# Mutating a minibinder against a BadF/BadG/BcrA/BcrD type ATPase

The target is an ATPase BadF/BadG/BcrA/BcrD type domain-containing protein from unclassified Candidatus Epulonipiscium.

Target sequence: MEYVIGIDGGGTKTQVTLCTLNKDIIGGAISGPSNIFSIGVEVTRQSIVQAINESVIEKGYKLEDCKAICIGVASGSWKSVQDAITNIIIYDIGYNGKLIITNDAETALMAGTGGKEGILLIAGTGSICYGINDKGKNCRVGGWGHVFDDEGSAYYISTKILSAVLKAFDGRGAQTKLTQLVLDYYKFDNERDIVAQIYKPHVKKQHVAALAKLIEQAYNENDAIAINIIDDVVDKLFISVDTAIKKLLFSEKVIDVIINGSVIVKNKAIKLNFSNKLKEKYPLINIKPLEKDAAYGATLIAINALKNLNNV

Starting binder sequence: SEIRREVKDLIAENVLQDGNQQQKKNMLKFFKDQIKLTDEQLDKLGDLIDAIIAGNQLALFGFDFSFLD

The two are predicted to dock like this:
């Protein structure tokens, strides 16, 4: 039986999915992490080898029947990373067929669109917009990191909350329900303690980003500052997708915009207001949450690469 | 050069925002083994990565990568 292999090499786990050429899932496995820079090349090798052995060899599938392998990994677009992964596939697994190595954003996008052109918007701890059109042109909007960018992310929201609280404290800004929510979160009595807390050496990006959930309660209680922050977040996320639509020439096309990350998926006001704003300008788009895993998206990339070779 | 851009962007993608000493070790080993950087080149990159981990993320943007050419 002919099949393809899709691999999602993540920071916490490696997931393998086997699909027929008709996109039917026939197997898979999960193993350890495979981010070269988090856990090193040797642990990455062990994770990939184990996942392939468990999903292919131990299940009685033959590598010679595998028409293509696609692997999505962190920094997978760089030649040095592609070469390191290729060495694993050729020398540790013994597969010499069609191999595609790409990044985790592309595999996630393909999982959401079913292998078609579209846009992926991620708004979680950070934010990024990625798109690909049917000519293979791709673009990246935003995602340059929280120091300079990640507008519309949880981190971005948290910095806006903290700024508003401190401005209310020193008299530059209006009073806001966010003040007491932040004080309660840290169990502080005074806004000055917030500054010291945020700049402690062990406080990382994700610790700051955790404040973003406070925006929902203030928004639901009609806090004017929380409303303004959510409106700003919606505008930033809209600009990111709008930019990708223009760059990829999607303005008059029926295309999917795949959303992922808690800010855009779980915040009802952000999701609704973003969706309404985007549909108002682009009525032919379809906004969908990401529901399939990236390993399945990698199988779709592999299938698409085989179709290009066959020119059917 | 392409090595200069790749090294800079790998650091930015993997260390800039929440880097730690284990990632530094893994990245320098990868640069040595896979990109074939010299010990002198790795020492300079190690100093940059240490500055980023210590909280000076802007060090990346002022750093002169021309020694990789």
């Amino acid at each position: 039986m002919e099949y393809v292999i899709g691999i999602d090499g993540g920071g916490t786990k490696t997931q393998v999915t086997l699909c027929t050429l008709n996109k039917d899932i026939i197997g898979g496995a999960i193993s350890g992490p495979s981010n070269i820079f988090s856990i090193g090349v040797e642990v990455t090798r062990q994770s990939i080898v184990q996942a392939i052995n468990e999903s292919v060899i131990e299940k009685g599938y033959k590598l010679e029947d595998c028409k293509a392998i696609c692997i999505g990994v962190a920094s997978g677009s760089w030649k040095s990373v592609q070469d390191a992964i290729t060495n694993i596939i050729i020398y540790d697994i013994g597969y010499n067929g069609k191999l595609i190595i790409t990044n985790d954003a592309e595999t996630a996008l393909m999982a959401g669109t079913g292998g078609k052109e579209g846009i992926l918007l991620i708004a979680g701890t950070g934010s990024i917009c990625y798109g690909i059109n049917d000519k293979g042109k791709n673009c990246r909007v935003g995602g340059w990191g929280h120091v300079f960018d990640d507008e519309g992310s949880a981190y971005y929201i948290s910095t806006k909350i903290l700024s508003a609280v401190l401005k209310a404290f020193d008299g530059r800004g209006a009073q806001t329900k966010l003040t007491q929510l932040v004080l309660d979160y840290y169990k502080f009595d005074n806004e000055r303690d917030i500054v010291a807390q945020i700049y402690k050496p062990h406080v990382k990006k994700q610790h700051v980003a955790a404040l973003a959930k406070l925006i929902e309660q203030a928004y639901n209680e009609n806090d004017a500052i929380a409303i303004n922050i959510i409106d700003d977040v919606v505008d930033k996320l809209f600009i990111s997708v709008d930019t990708a639509i223009k760059k990829l020439l999607f303005s008059e096309k029926v295309i999917d915009v795949i959303i992922n990350g808690s800010v855009i998926v779980k915040n009802k006001a952000i999701k609704l207001n973003f969706s309404n704003k985007l549909k108002e300008k682009y009525p032919l788009i379809n906004i969908k949450p990401l529901e399939k895993d990236a390993a399945y998206g990698a199988t779709l990339i592999a299938i698409n690469a085989l179709k290009n070779l066959n020119n059917v | 050069s392409e090595i200069r851009r790749e090294v800079k962007d790998l650091i930015a993608e993997n260390v800039l925002q929440d880097g730690n000493q284990q990632q530094k070790k893994n990245m320098l080993k990868f640069f040595k083994d896979q990109i074939k950087l010299t010990d002198e080149q790795l020492d300079k990159l190690g100093d940059l990565i240490d500055a980023i981990i210590a909280g000076n993320q802007l060090a990346l943007f002022g750093f002169d990568f021309s020694f990789l050419d």

All structures and binding effects described here are computed predictions, not laboratory measurements.

## Variant 1: E6N

What does E6N do in the binder's first helix?

Prediction: It greatly destabilizes the modelled complex. Asn6, like Glu6, touches target Trp78 and hydrogen-bonds to target Ser80, but it loses the additional bond to that serine's backbone, which may be an important anchor.

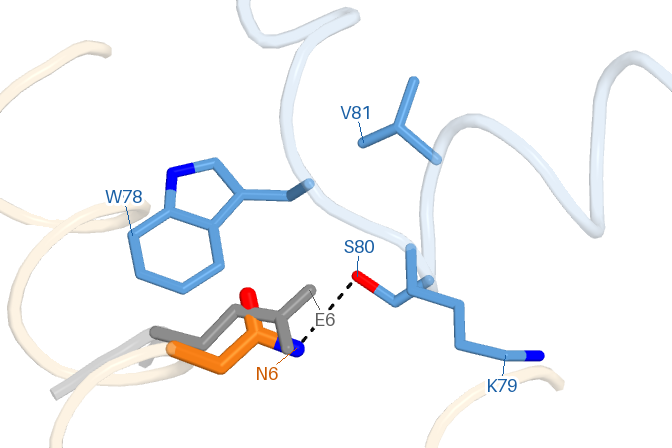
E6N beside target Trp78 and Ser80, with the old side chain gray, the new one orange and target residues blue. In every panel, a dashed line is a polar contact in that particular model; the text counts only contacts that most of the models share.

## Variant 2: R5Y, L10F, F30Y

How do the aromatic substitutions R5Y, L10F and F30Y fare?

Prediction: They underperform severely in silico. In the parent, Arg5 and Leu10 meet target Trp78, while Phe30 nestles among target Ile36, Phe37 and Val81. The variant cannot be placed reliably, so crowding is only a possible explanation.

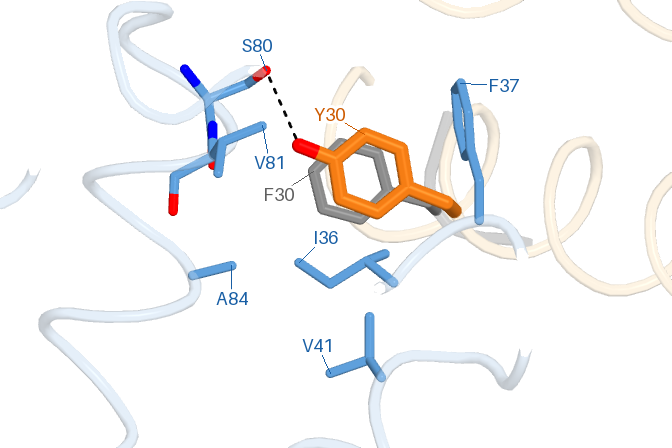
F30Y among target Ile36, Phe37 and Val81.

## Variant 3: Q17D, Q23I, F61L

What follows from combining Q17D, Q23I and F61L?

Prediction: The modelled interaction gets stronger, and this variant becomes the parent. In the binder's loop, Gln17 hydrogen-bonds to target Lys205; Asp17 instead forms a salt bridge with it and hydrogen-bonds to target His146. Charge pairing plausibly helps, although its effect is not isolated. Binder position 23 still grazes the target, and Leu61 preserves the contact with target Phe148.

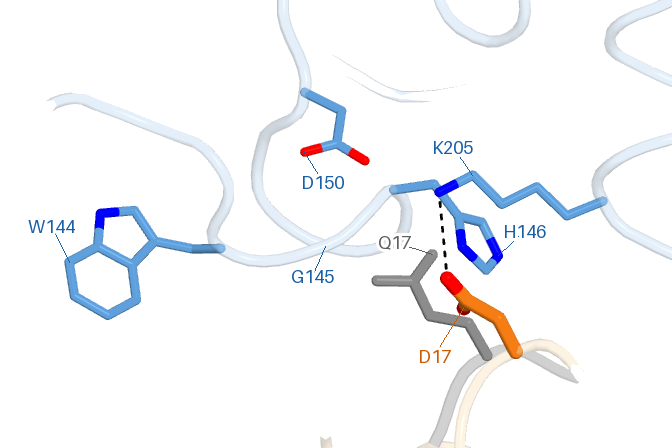
Q17D near target His146 and Lys205.

## Variant 4: E6D

What happens when E6D shortens the side chain but keeps its charge?

Prediction: The mutation is expected to be deleterious. Asp6 retains the hydrogen bonds to target Ser80 but no longer reaches target Trp78. New contacts elsewhere apparently fail to compensate in this parent.

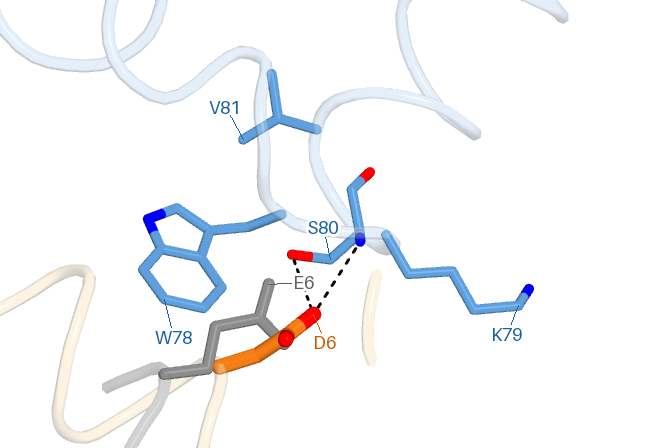
E6D beside target Trp78 and Ser80.

## Variant 5: E6V, E13S, F30I

How does the complex respond to E6V, E13S and F30I?

Prediction: The modelled interaction gets much weaker, and no dependable arrangement emerges. Val6 lacks the group that bonds to target Ser80, Ser13 may be too short for target Ser75 and Trp78, and Ile30 may fit poorly beside target Phe37.

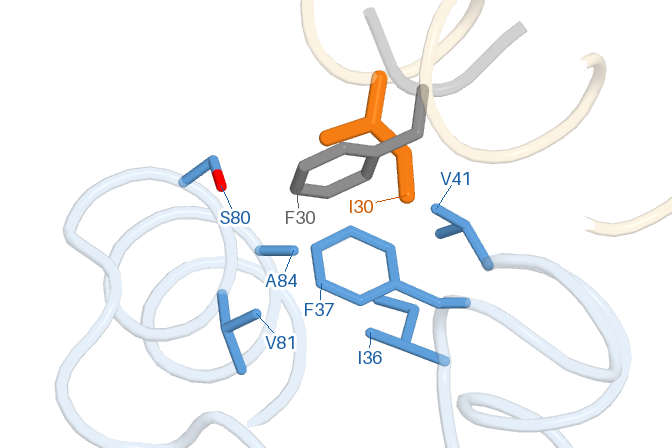
F30I among target Ile36, Phe37 and Val81.

## Variant 6: N14Q, I23W, I53Y

What is the effect of enlarging side chains through N14Q, I23W and I53Y?

Prediction: This combination is computed to be strongly deleterious. Gln14 keeps Asn14's contacts with target Phe37 and Ser75, Trp23 settles against target Phe37 and Ser38, and binder position 53 stays off the interface. Binder Phe30, however, loses target Val41 and Ala84, suggesting that added bulk shifts the second helix.

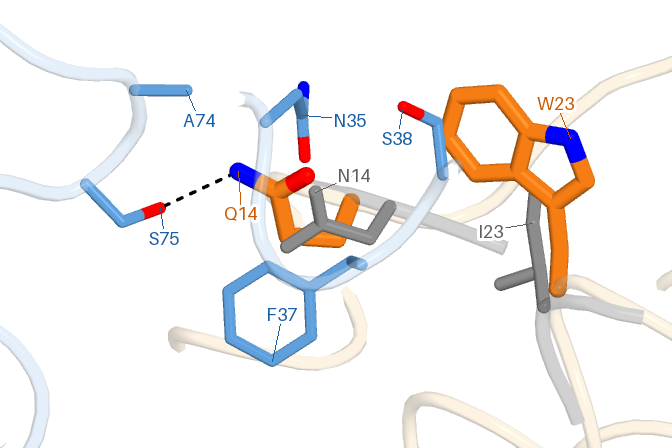
N14Q and I23W near target Phe37, Ser38 and Ser75.

## Variant 7: N26V

What does N26V do in the second helix?

Prediction: It underperforms the parent in silico. Val26 still rests against target Phe37 and Gly40, but cannot reproduce Asn26's hydrogen bonds to the backbone of target Phe37 and Ser38. Nonpolar contact alone seems a poor substitute.

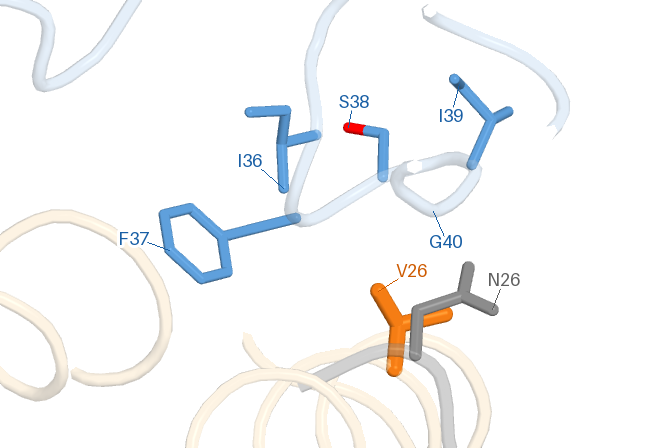
N26V beside target Phe37, Ser38 and Gly40.

## Variant 8: D18E, L58P, L61V

How do D18E, L58P and L61V compare with the parent?

Prediction: They are about neutral in silico, and the parent stays. Binder position 18 remains peripheral, while Pro58 and Val61 give up the leucines' contacts with target Phe148. Those contacts may be dispensable, or offset by gains such as binder Asp17 bonding to the backbone of target His146.

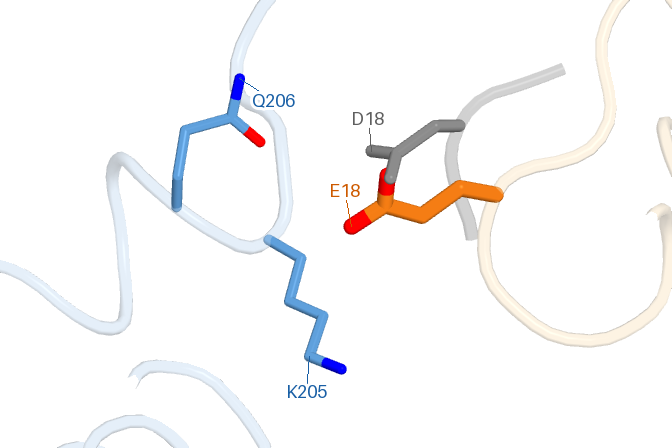
D18E near target Lys205 and Gln206.

## Variant 9: E6A

What happens when E6A leaves only a methyl group?

Prediction: The modelled interaction gets far weaker. Ala6 still touches target Trp78 but makes no hydrogen bond to target Ser80, which supports the idea of a polar anchor here.

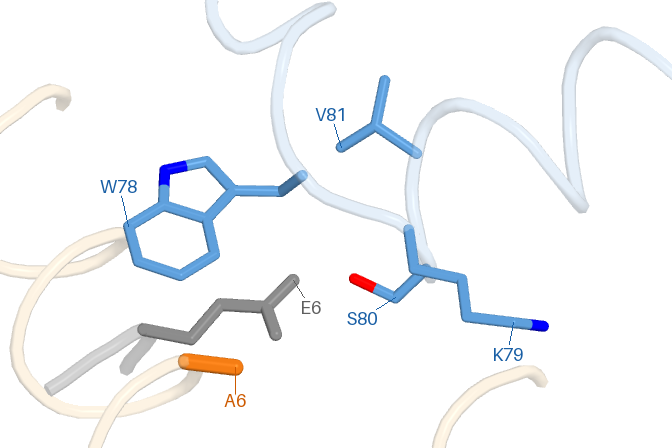
E6A beside target Trp78 and Ser80.

## Variant 10: D17Q, I23T, Q57D

What comes of D17Q, I23T and Q57D?

Prediction: They are expected to destabilize the complex. Gln17 trades the salt bridge with target Lys205 for a hydrogen bond and loses target His146. Binder positions 23 and 57 only skim the target before and after, so losing Asp17 is the likeliest cause.

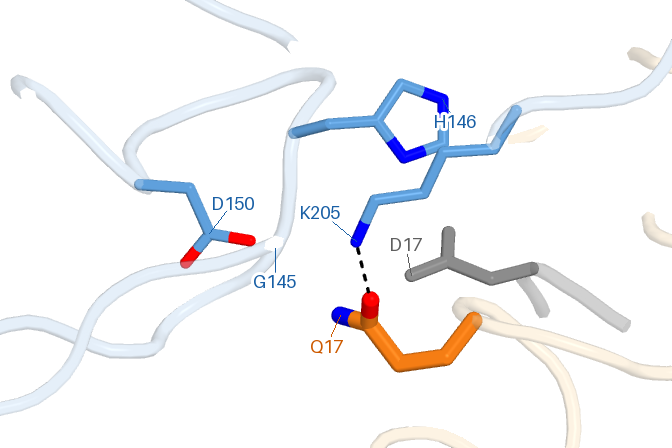
D17Q near target His146 and Lys205.

## Variant 11: D18T, Q57L, L61M

How does the binder fare with D18T, Q57L and L61M?

Prediction: It underperforms in silico. Leu57 sits closer to target Val147, but Met61 loses target Phe148 and Thr18 loses a faint contact with target Gln206. Since variant 8 tolerates losing target Phe148, these contacts do not clearly explain the result.

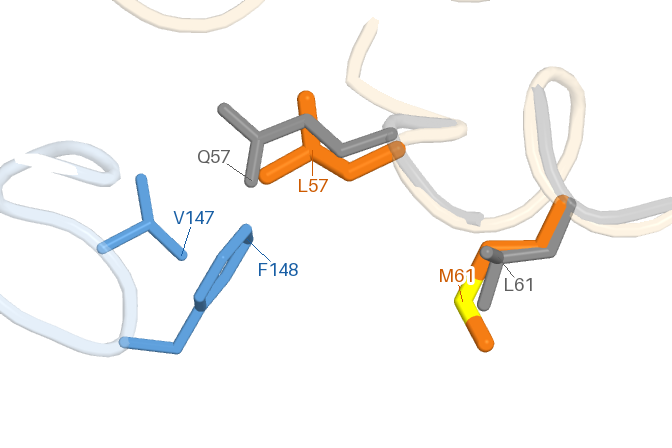
Q57L and L61M near target Val147 and Phe148, with the old binder overlaid on the new pose.

## Variant 12: D9E

What does lengthening a first-helix acid with D9E do?

Prediction: It stabilizes the modelled complex and is carried forward. Glu9 lies against target Trp78 as Asp9 does, and binder Ile23 now engages target Phe37. The extra methylene may cover the tryptophan ring better.

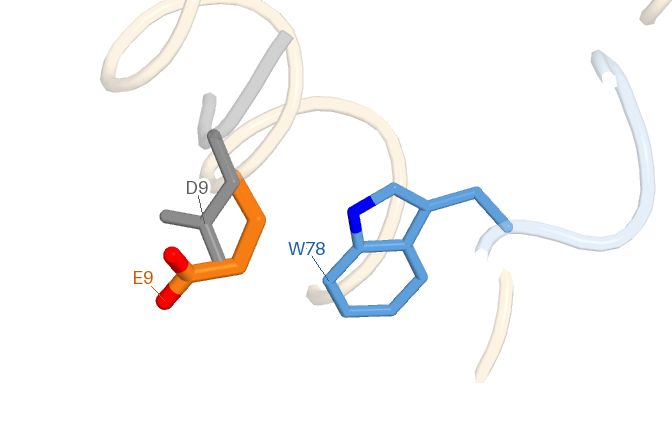
D9E beside target Trp78.

## Variant 13: E6D, K8R, L60Y

What happens when E6D comes with K8R and L60Y?

Prediction: The variant outperforms in silico and becomes the parent. Asp6 leaves target Trp78, keeps its bonds to target Ser80 and adds one to the backbone of target Lys79. Binder Asp18 gains a salt bridge with target Lys205, while binder positions 8 and 60 still lack lasting target contacts. Because E6D alone underperforms in variant 4, its effect may depend on Glu9, or the gain may come from its companions.

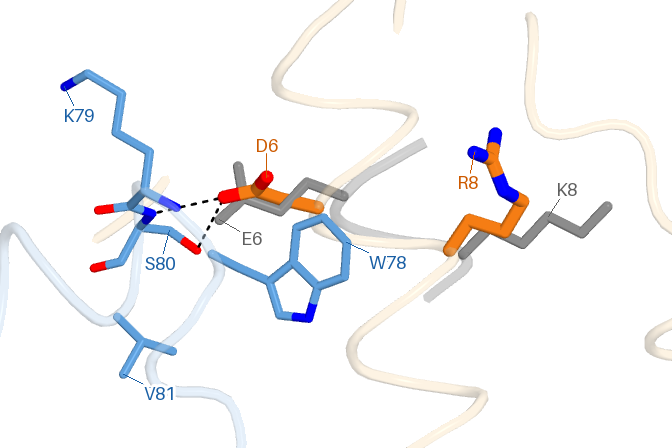
E6D and K8R with target Trp78, Lys79 and Ser80.

## Variant 14: L10R, I23V, L61I

How do L10R, I23V and L61I affect the complex?

Prediction: They are expected to destabilize it greatly. Arg10 gains a hydrogen bond to target Ser75 but loses Leu10's contact with target Val81, and binder Asp6 loses its bonds to the target backbone. Val23 loosens from target Phe37, while Ile61 keeps target Phe148. A charge between target Phe37 and Trp78 probably disturbs this nonpolar site.

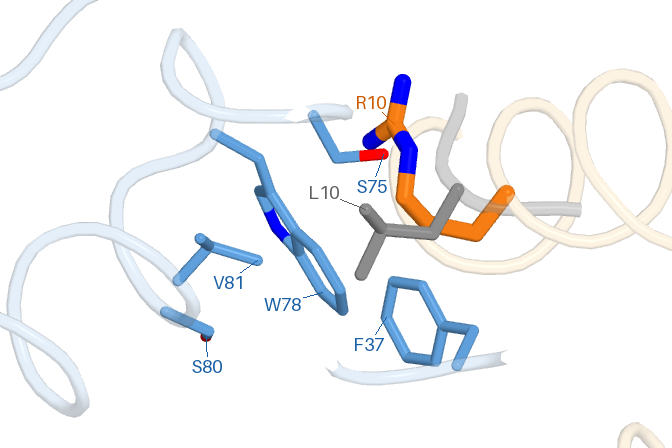
L10R among target Phe37, Ser75 and Trp78.

## Variant 15: N26P

What is the effect of N26P?

Prediction: The modelled interaction gets weaker. Pro26 touches target Phe37 but loses target Gly40 and, like Val26, the hydrogen bonds to the target backbone. Proline may also strain the helix.

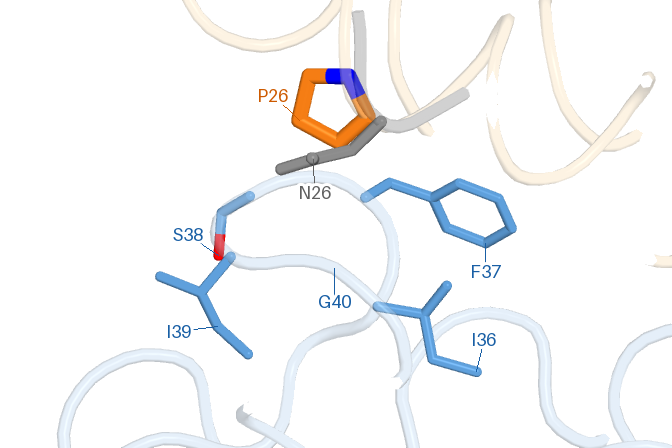
N26P beside target Phe37, Ser38 and Gly40.

## Variant 16: E13S, Q57N, L58I

What results from E13S, Q57N and L58I?

Prediction: They underperform by a wide margin in silico. Ser13 loses Glu13's hydrogen bonds to target Ser75 and Trp78, plausibly the main cost. However, Asn57 and Ile58 also withdraw from target Phe148, and binder Asp18 loses its salt bridge.

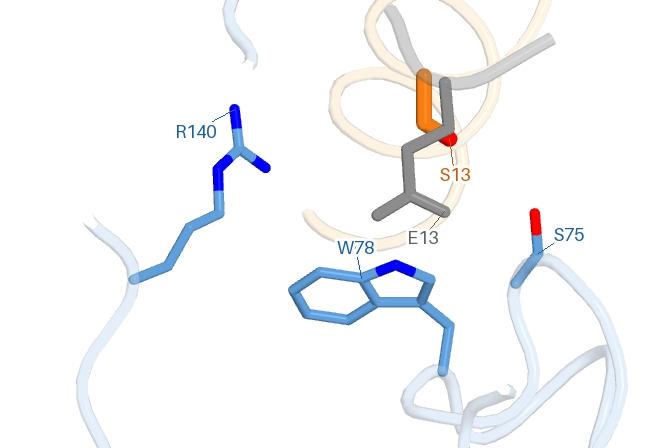
E13S near target Ser75, Trp78 and Arg140.

## Variant 17: E2H

What does E2H do near the binder's N-terminus?

Prediction: It is computed to be neutral and is not kept. His2 leans on target Lys79, which Glu2 only brushes, but this contact seems to add little.

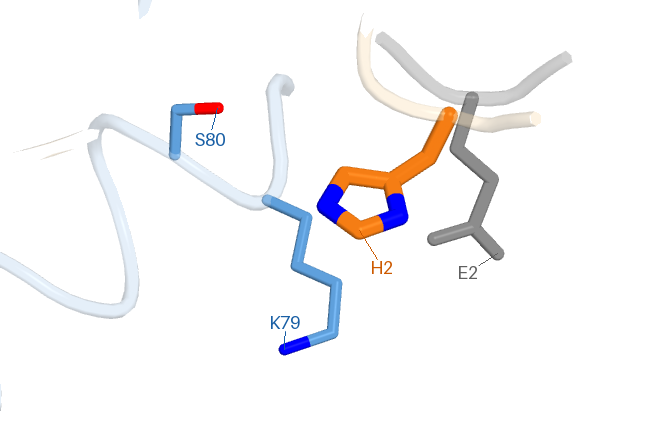
E2H beside target Lys79 and Ser80.

## The resulting design

Variant 13 is the overall best and far outperforms the start in silico. It carries E6D, K8R, D9E, Q17D, Q23I, L60Y and F61L.

Final binder sequence: SEIRRDVRELIAENVLDDGNQQIKKNMLKFFKDQIKLTDEQLDKLGDLIDAIIAGNQLAYLGFDFSFLD

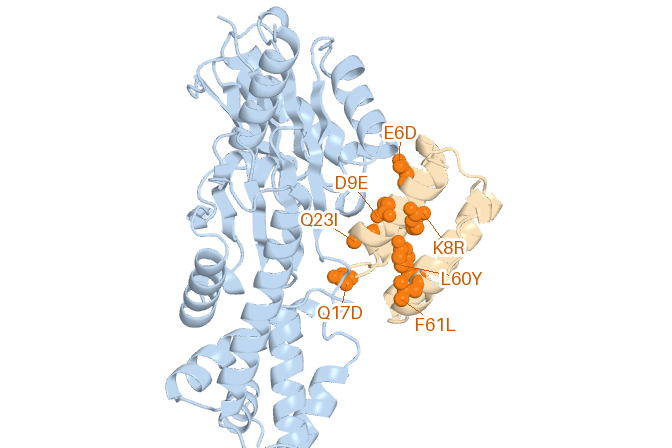
The final complex, with the target pale blue, the binder pale orange and side chains that differ from the start as orange spheres.

## What this target wants from a binder

The predictions favor a nonpolar core, with binder Leu10 and Phe30 against target Phe37 and Val81, and binder Glu9 alongside target Trp78. Around it they favor well-placed polar side chains on the binder: an acid at position 6 for the backbone of target Ser80, Glu13 for target Ser75 and Trp78, Asp17 for target His146 and Lys205, and Asn26 for the backbone of target Phe37 and Ser38.

Single mutations argue most directly against giving up the hydrogen bonds at binder positions 6 and 26. Combined mutations suggest, less certainly, avoiding charge or aromatic bulk at 10, a short side chain at 13, loss of charge at 17 and replacement of Phe30. The fourth helix's contacts with target Phe148 appear more negotiable.